# An antibody Fv against UPF0125 protein C41B8_12195

The target is UPF0125 protein C41B8_12195 from Salinisphaera, possibly one domain of it.

Target sequence: MSEQPSKRVEVVFALPGRCWRENVSVPVDADAQAVAEASGLAMVCREATGRGPAAYGVYGRKINAADVVGDGQRLELYRPLTVDPRERRRRRTEKT

Starting heavy (HC) and light (LC) chains, each numbered sequentially: VH: QVQLVQSGAEVKKPGSSVKVSCKASGYTYTYDIINWVRQAPGQGLEWMGRVFINFGKTDYAEKFKKRVTITADKSTSTAYMELSSLRSEDTAVYYCARQGYDDAGLAYWGQGTLVTVSS VL: EIVLTQSPDFQSVTPKEKVTITCSANSALDYIYWYQQKPDQSPKLWVHGTSNLASGVPSRFSGSGSGTDFTLTINSLEAEDAATYYCHHVEVGLFTFGGGTKVEIK

Folding the sequences together gives this model.
Amino acid sequence: MSEQPSKRVEVVFALPGRCWRENVSVPVDADAQAVAEASGLAMVCREATGRGPAAYGVYGRKINAADVVGDGQRLELYRPLTVDPRERRRRRTEKT
Amino acid sequence: QVQLVQSGAEVKKPGSSVKVSCKASGYTYTYDIINWVRQAPGQGLEWMGRVFINFGKTDYAEKFKKRVTITADKSTSTAYMELSSLRSEDTAVYYCARQGYDDAGLAYWGQGTLVTVSS
Amino acid sequence: EIVLTQSPDFQSVTPKEKVTITCSANSALDYIYWYQQKPDQSPKLWVHGTSNLASGVPSRFSGSGSGTDFTLTINSLEAEDAATYYCHHVEVGLFTFGGGTKVEIK
């Protein structure tokens, strides 16, 4: 059994009024999807919304699931879109 | 192929404890969440709790919180469920189960472990 | 706290007839899951996300519903469909099952 060098990544997932945050140690070559799974927050997303994360980000910049996340970075999991298109247009005027 | 293999059937006396194991295999990586669900004879399914094998975090159903301890051994990919202060109504089949990768449905189930509590 | 109420508790149905199983929630849900369990077997995930059949599930099964009311339908019952069916919903870290509906061949 070989041991890989590791990195630490902070993972965040948010819904209206709820936020989850976990710090995880993963192999340095772990991509965004693997980091999200290792944190348990990909599963939190599936439980909260019925689906996996729609997208991943690093400090507000969208990245691909297969992109490698850097040591010490913050990986953001974006919820899937579940809102009726008409509701989406109205949210601009009703939400903060 | 994902497999969950549980320890064998047990017969216990009231007031004692039981510890059931669930070994996971067939994964490409070791980041796993194991749920425990029981079923008394002729009854429905009842979720007891879960463990994140990677770091040992647990969630417990309120009904069992005071009597159940769920643990994990990451090195063997094994989860354990220990139920204490056993009573006759704890007679049940105890399943471990894992959620799938696409959603939160329990896609993979162990074979079940019958625990019989009798004097 | 989410409560799932299944109806009926039990059905005895002539082969080839339609089976309808309902699951009612005490509050609106975005989705539910269905499981099939045969005697002395582990449950099997049968329907995802209200209406998506799991791999290997025959097309005679269908799931539907929204809000508080969900349905699992078998449009032409086969002998191998005799089983107990459970609905299921997940909140983060909290799993809720319906009480089950046992289906038998008459």

All structures and outcomes here are computed, not measured, and come from assessing the interface of each predicted complex.

## The loops around target Met43 to Gly50

The first round puts tyrosine in place of HC Gln99 and valine in place of HC Asp103, giving a poorer predicted binder than the starting design. Like the glutamine, Tyr99 lies against target Met43 and hydrogen-bonds to Glu47. Val103 still grazes Met43 and Arg46 but no longer reaches Gly50. So little changes that the contacts leave the loss unexplained, though removing a negative charge near Arg46 may contribute.

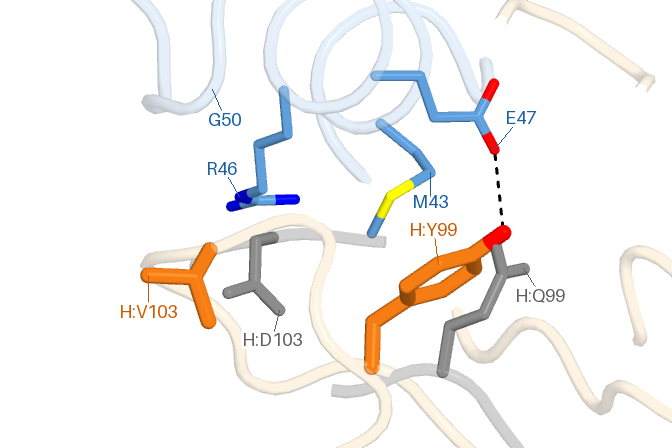
Tyrosine at HC 99 and valine at HC 103 near target Met43, Arg46 and Glu47, with old side chains gray, new ones orange and target residues blue. The close-ups each come from a single predicted structure, whose polar contacts are dashed; the text counts only contacts that most of the models share.

With serine in place of LC Tyr33, the design is far less likely to bind, by the model. The tyrosine has no consistent contact with the target, yet without it the complex cannot be placed reliably. Its role may be indirect, perhaps supporting the neighboring loops.

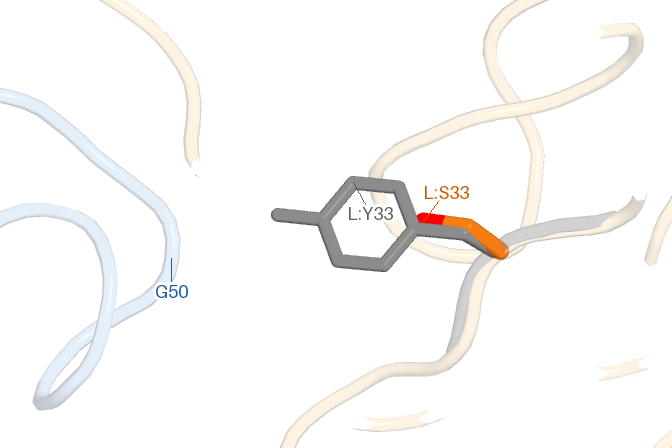
Serine in place of LC Tyr33 near target Gly50, with the variant overlaid on the earlier pose.

Next come threonine in place of HC Tyr101 and phenylalanine in place of LC Tyr31, and the design is predicted to bind better. HC 101 hydrogen-bonds to target Arg46 through its own backbone, so threonine keeps that bond. LC Phe31 gives up the tyrosine's hydrogen bond to the Glu47 backbone, but its ring now covers Thr49 as well as Gly50. Elsewhere, HC Tyr31 settles against target Glu37. Neither replacement can take the credit alone, and both go forward in the new running best.

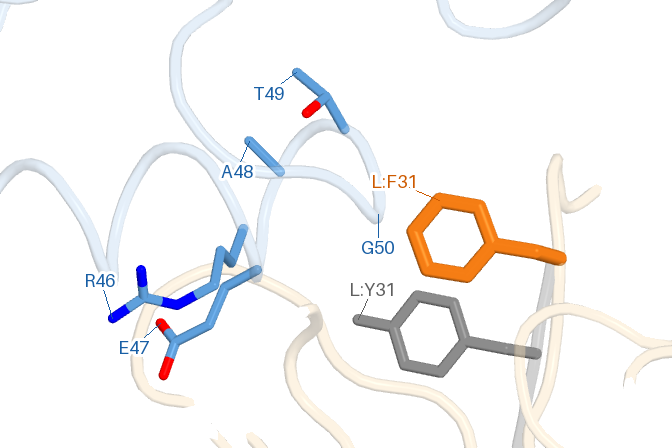
Phenylalanine in place of LC Tyr31, beside target Glu47, Thr49 and Gly50.

Glutamine in place of HC Phe52, with asparagine in place of LC Val90, makes a poorer predicted binder. Gln52 trades the ring's contact with target Gly40 for a hydrogen bond to the Ala38 backbone, and Asn90 adds a hydrogen bond to Glu47. Among other rearrangements, HC Gln99 leaves Met43 and LC Val92 leaves Trp20. Polar groups must shed water to bond at an interface, and these may not repay the nonpolar contact lost.

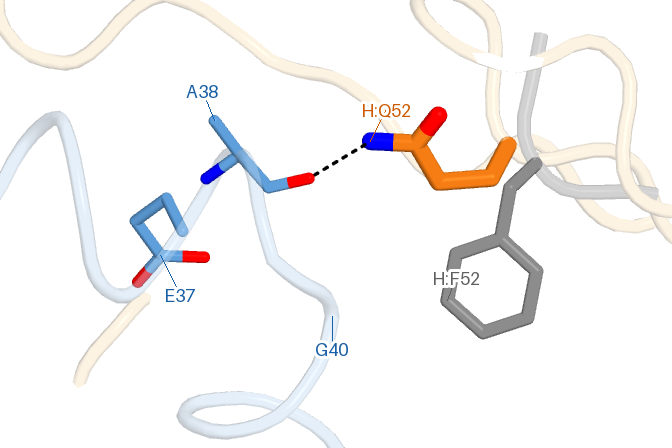
Glutamine in place of HC Phe52, near target Glu37, Ala38 and Gly40.

The following round tries tyrosine in place of LC Phe31 and isoleucine in place of LC Val92. This design is predicted to bind worse. Tyr31 regains the bond to the target's Glu47 backbone while staying on Thr49 and Gly50, and Ile92 meets the same Trp20, Val44 and Ala48 as valine. The contacts do not account for the decline, although that hydrophobic patch may already be filled by valine.

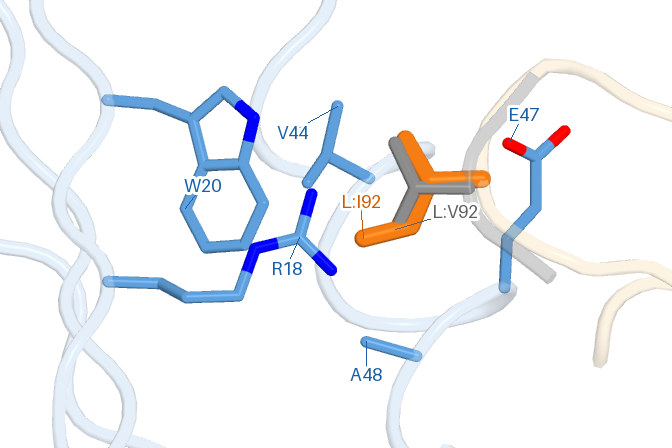
Isoleucine in place of LC Val92, facing target Trp20, Val44 and Ala48.

## CDR-H1, CDR-H2 and the region of target Glu22 to Gly40

Tryptophan in place of HC Tyr31 and leucine in place of HC Lys57 yield a much poorer predicted binder. The tyrosine rests on target Glu37 and Ala38, and the lysine forms a salt bridge with Glu22, whereas neither new residue holds a contact. The antibody sits differently, and HC Gln99 and LC Val92 again part from Met43 and Trp20. The larger indole may not fit the tyrosine's site, but the two effects cannot be separated.

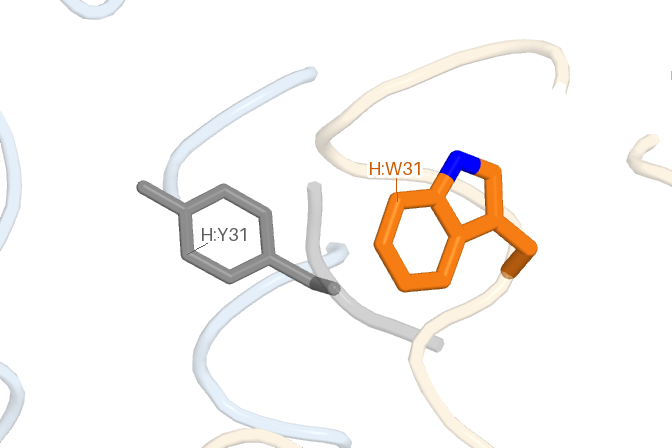
Tryptophan in place of HC Tyr31, with the old binder overlaid on the new pose and no target residue near enough to draw.

Tyrosine in place of HC Asn54 leaves the design about as likely to bind, by the model. The asparagine, initially bonded to the target's Ala38 backbone, has no lasting contact in the running best. Tyrosine reaches Val24, Val26 and Ala38 and hydrogen-bonds to the Ser25 backbone. Why this extra contact brings no gain is unclear, and the replacement is set aside.

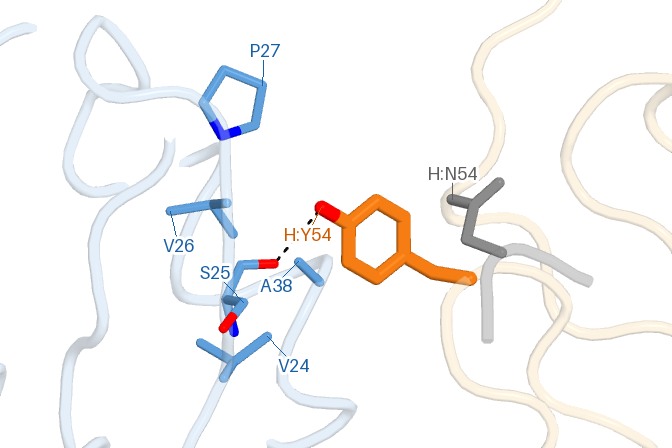
Tyrosine in place of HC Asn54, beside target Val24, Ser25, Val26 and Ala38.

With serine in place of HC Phe55 and tyrosine in place of HC Lys57, the antibody is predicted to bind worse. Position 55 leaves target Ser39 to hydrogen-bond with Glu22, while Tyr57 only brushes the glutamate that lysine paired with. The binder also moves on the target, perhaps because CDR-H2 has lost its footing at Ser39.

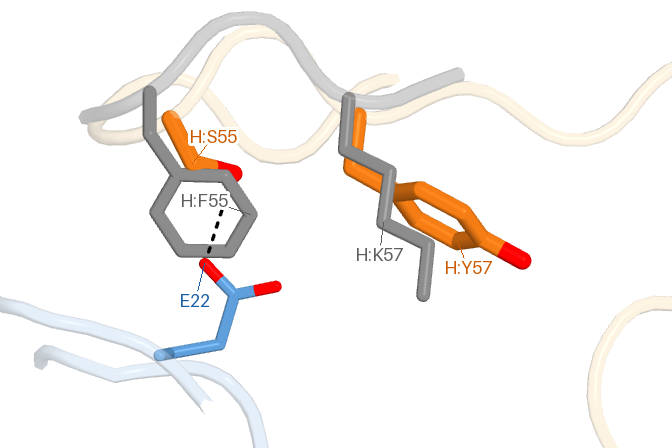
Serine at HC 55 and tyrosine at HC 57 near target Glu22, with the old binder overlaid on the new pose.

## CDR-H3 beside target Arg46

Arginine in place of HC Gly100 and leucine in place of HC Asp102 make the design far less likely to bind, by the model. The glycine lies lightly against target Met43 and Arg46, and the aspartate skirts Arg46 and Gly50 to Gly52. The variant has no dependable placement, so its contacts are unknown. Arginine could crowd the helix or disturb the loop, and together the replacements make CDR-H3 more positive beside target Arg46 and Arg51.

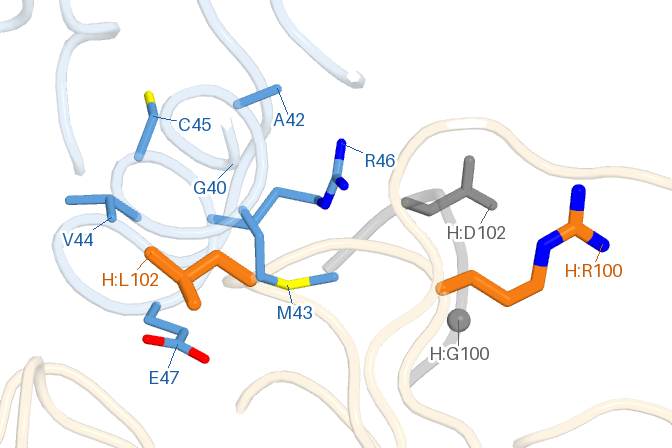
Arginine at HC 100 and leucine at HC 102 near target Met43, Arg46 and Glu47, with the variant overlaid on the earlier pose.

Leucine in place of HC Asp103, together with phenylalanine in place of LC Tyr33, is predicted to bind much worse. Both positions lose only a faint contact with target Gly50, and Leu103 stays at the fringe of Met43 and Arg46. That hardly explains so large a drop. Still, each position has now featured in two unfavorable rounds, so the aspartate's charge, the tyrosine's hydroxyl or both may matter.

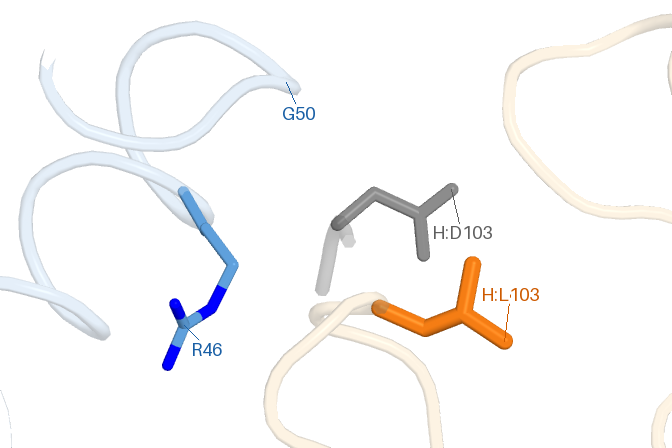
Leucine in place of HC Asp103, near target Arg46 and Gly50.

## The heavy chain along target Ala38 to Arg46

Another round combines tyrosine in place of HC Asn54 with glutamine in place of HC Phe55, and the result is a better predicted binder. Tyr54 makes the same contacts as before with target Val24, Ser25, Val26 and Ala38. Where phenylalanine simply leaned on Ser39, Gln55 hydrogen-bonds to the backbone of Ala38 and Ser39, a natural job for an amide at the end of a helix. Since Tyr54 alone made no difference, glutamine appears to bring the gain, by itself or in concert with the tyrosine. Both join the running best.

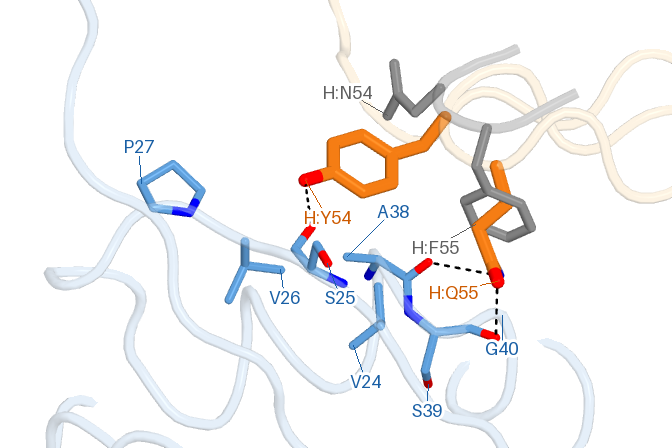
Tyrosine at HC 54 and glutamine at HC 55, beside target Val24 to Val26, Ala38 and Ser39.

Serine in place of HC Tyr31 and glutamine in place of HC Ala104 produce a far poorer predicted binder. Serine still touches target Glu37 but loses Ala38. Gln104 keeps alanine's contacts with Arg46 and Glu47 and adds a hydrogen bond to the Arg46 backbone. The missing ring, crowding at 104 or both could outweigh that bond.

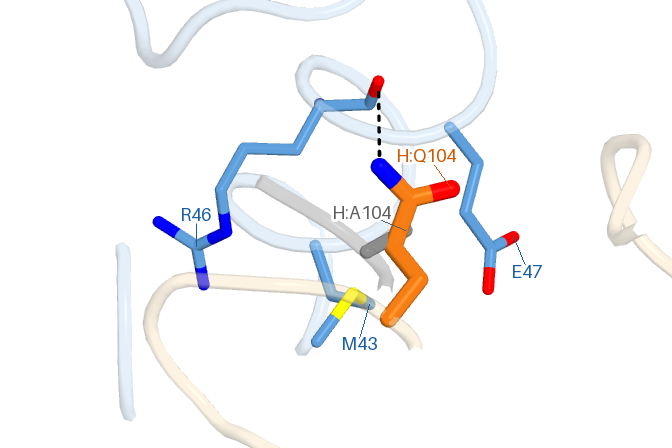
Glutamine in place of HC Ala104, near target Met43, Arg46 and Glu47.

With valine in place of HC Ile33, the design is more likely to bind, by the model. Valine keeps the contact with target Met43, and HC Phe52 now reaches that methionine too. Removing one carbon plausibly lets the nonpolar side chains close around it more snugly. Val33 is carried forward.

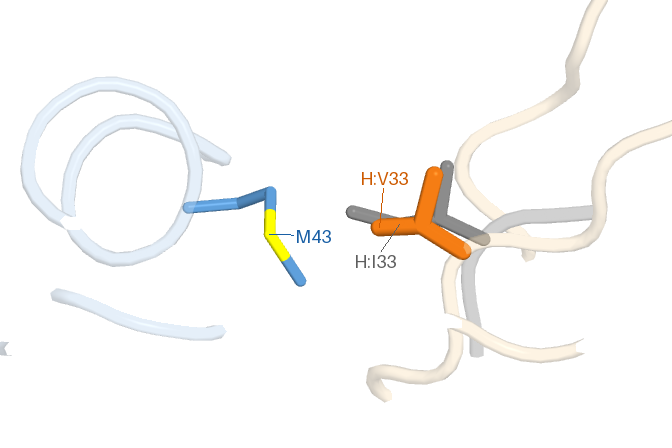
Valine in place of HC Ile33, against target Met43.

## The pockets for target Glu47 and Met43

Leucine in place of HC Tyr29 and tyrosine in place of LC Phe95 give an equally good predicted binder, near enough, and are not kept. Position 29 loses a marginal contact with target Glu37. Tyr95 presses against Glu47 and hydrogen-bonds to it, but HC Gln99 loses its own bond to Glu47 and HC Thr101 its bond to Arg46. The new interaction seems merely to substitute for existing ones.

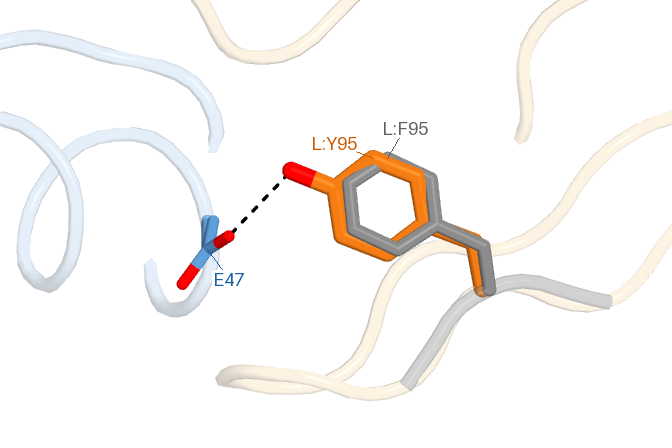
Tyrosine in place of LC Phe95, beside target Glu47.

The design is predicted to bind worse with leucine in place of HC Val33 and isoleucine in place of LC Phe95. Leu33 still meets target Met43, but HC Phe52 moves from it to Ala38, and HC Tyr54 loses Val24. Ile95 drops a slight contact with Glu47. The pattern fits a preference for the smaller valine over both isoleucine and leucine, though the LC replacement may share the blame.

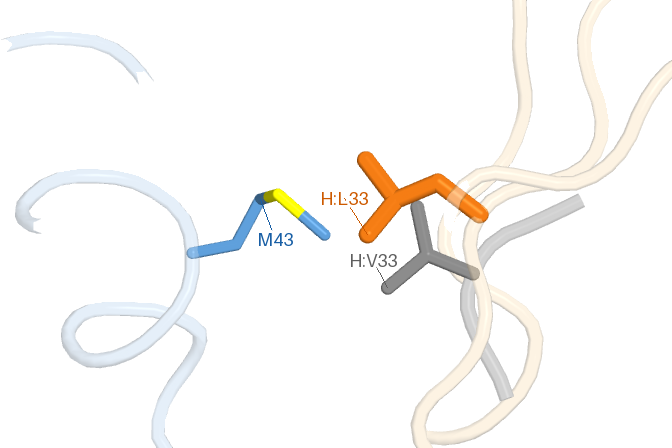
Leucine in place of HC Val33, against target Met43.

## The rim near target Glu22 and Pro85

Asparagine in place of HC Lys57 is predicted to bind about as well as the running best, which keeps its lysine. The salt bridge with target Glu22 disappears, as does HC Gln55's bond to the Ser39 backbone. The bridge therefore seems to contribute little, as is common for exposed ion pairs. The earlier losses involving position 57 may owe more to the accompanying replacements.

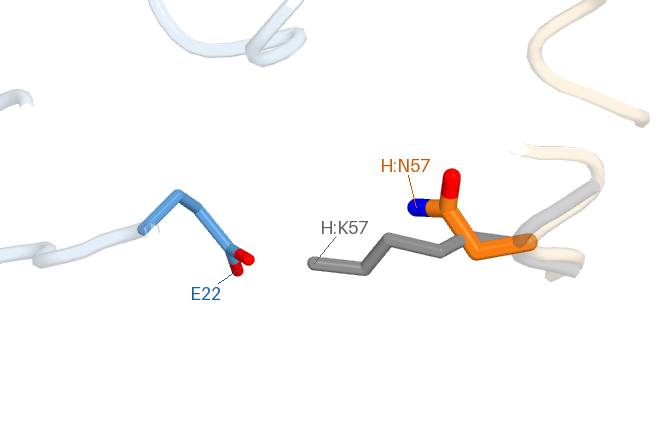
Asparagine in place of HC Lys57, near target Glu22.

Tyrosine in place of HC Gln55 makes the design less likely to bind, by the model. The tyrosine abandons target Ala38 and Ser39 for a hydrogen bond to Glu22, and HC Lys57 loses its salt bridge. Since that bridge looks dispensable, leaving Ala38 and Ser39 is the likelier cost. Serine at 55 made a similar switch to Glu22.

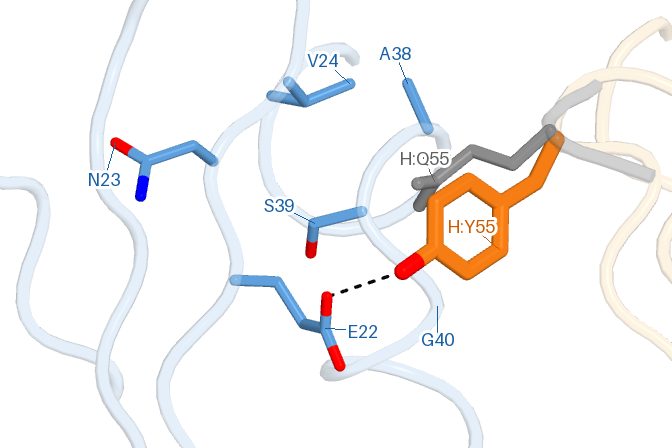
Tyrosine in place of HC Gln55, near target Glu22, Ala38 and Ser39.

With glutamate in place of LC Asp30, predicted binding is essentially unchanged, and the aspartate stays. A glancing contact with target Pro85 becomes an equally light one with Arg88, without a salt bridge. This position appears too peripheral for the extra length to matter.

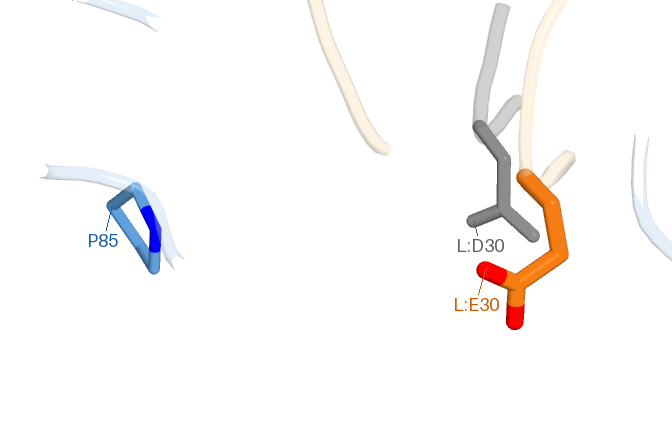
Glutamate in place of LC Asp30, near target Pro85.

## What this target wants from a binder

The best design overall carries HC Val33, Tyr54, Gln55 and Thr101 with LC Phe31. It is a far better predicted binder than the starting design, and its interface is modelled with confidence.

Final sequences: VH: QVQLVQSGAEVKKPGSSVKVSCKASGYTYTYDVINWVRQAPGQGLEWMGRVFIYQGKTDYAEKFKKRVTITADKSTSTAYMELSSLRSEDTAVYYCARQGTDDAGLAYWGQGTLVTVSS VL: EIVLTQSPDFQSVTPKEKVTITCSANSALDFIYWYQQKPDQSPKLWVHGTSNLASGVPSRFSGSGSGTDFTLTINSLEAEDAATYYCHHVEVGLFTFGGGTKVEIK

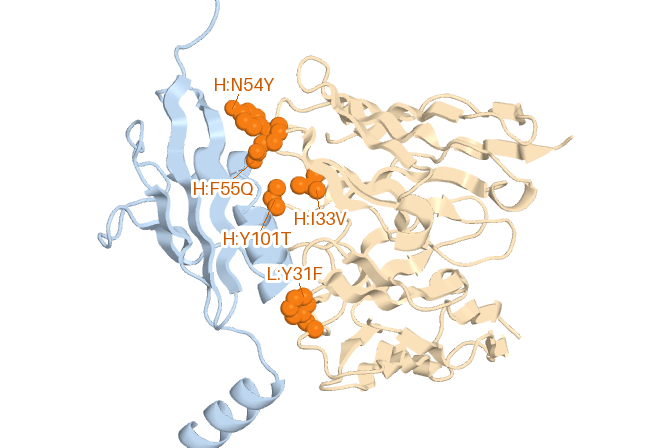
The whole final complex, with the target pale blue, the binder pale orange and side chains that differ from the start as orange spheres.

The predictions favor a binder centered on target Met43 and Glu47. Met43 is enclosed by HC Val33, Phe52 and Gln99, with a compact nonpolar residue preferred at 33. Glu47 takes a salt bridge from HC Arg50 and hydrogen bonds from HC Gln99 and the LC Gly93 backbone, with HC Ala104 and LC Val90 alongside. Designs offering it further hydrogen bonds fare no better. The HC Thr101 backbone holds neighboring Arg46.

Around that center, the favored design places an amide, HC Gln55, at the Ala38 and Ser39 backbone and a small hydrophobe, LC Val92, on Trp20, Val44 and Ala48. Aromatic rings cover the flanks: HC Tyr31 on Ala34, Glu37 and Ala38, HC Tyr54 on Val24 and Val26, and LC Phe31 on Thr49 and Gly50.

The predictions argue against shrinking LC Tyr33 to serine, despite its scant direct contact, and against drawing HC 55 toward Glu22, whose salt bridge seems optional. With less certainty, because these replacements came in pairs, they also discourage enlarging HC Gly100, HC Ala104 or LC Val92, replacing HC Tyr31 or Phe52, and exchanging HC Asp102 or Asp103 for hydrophobic residues.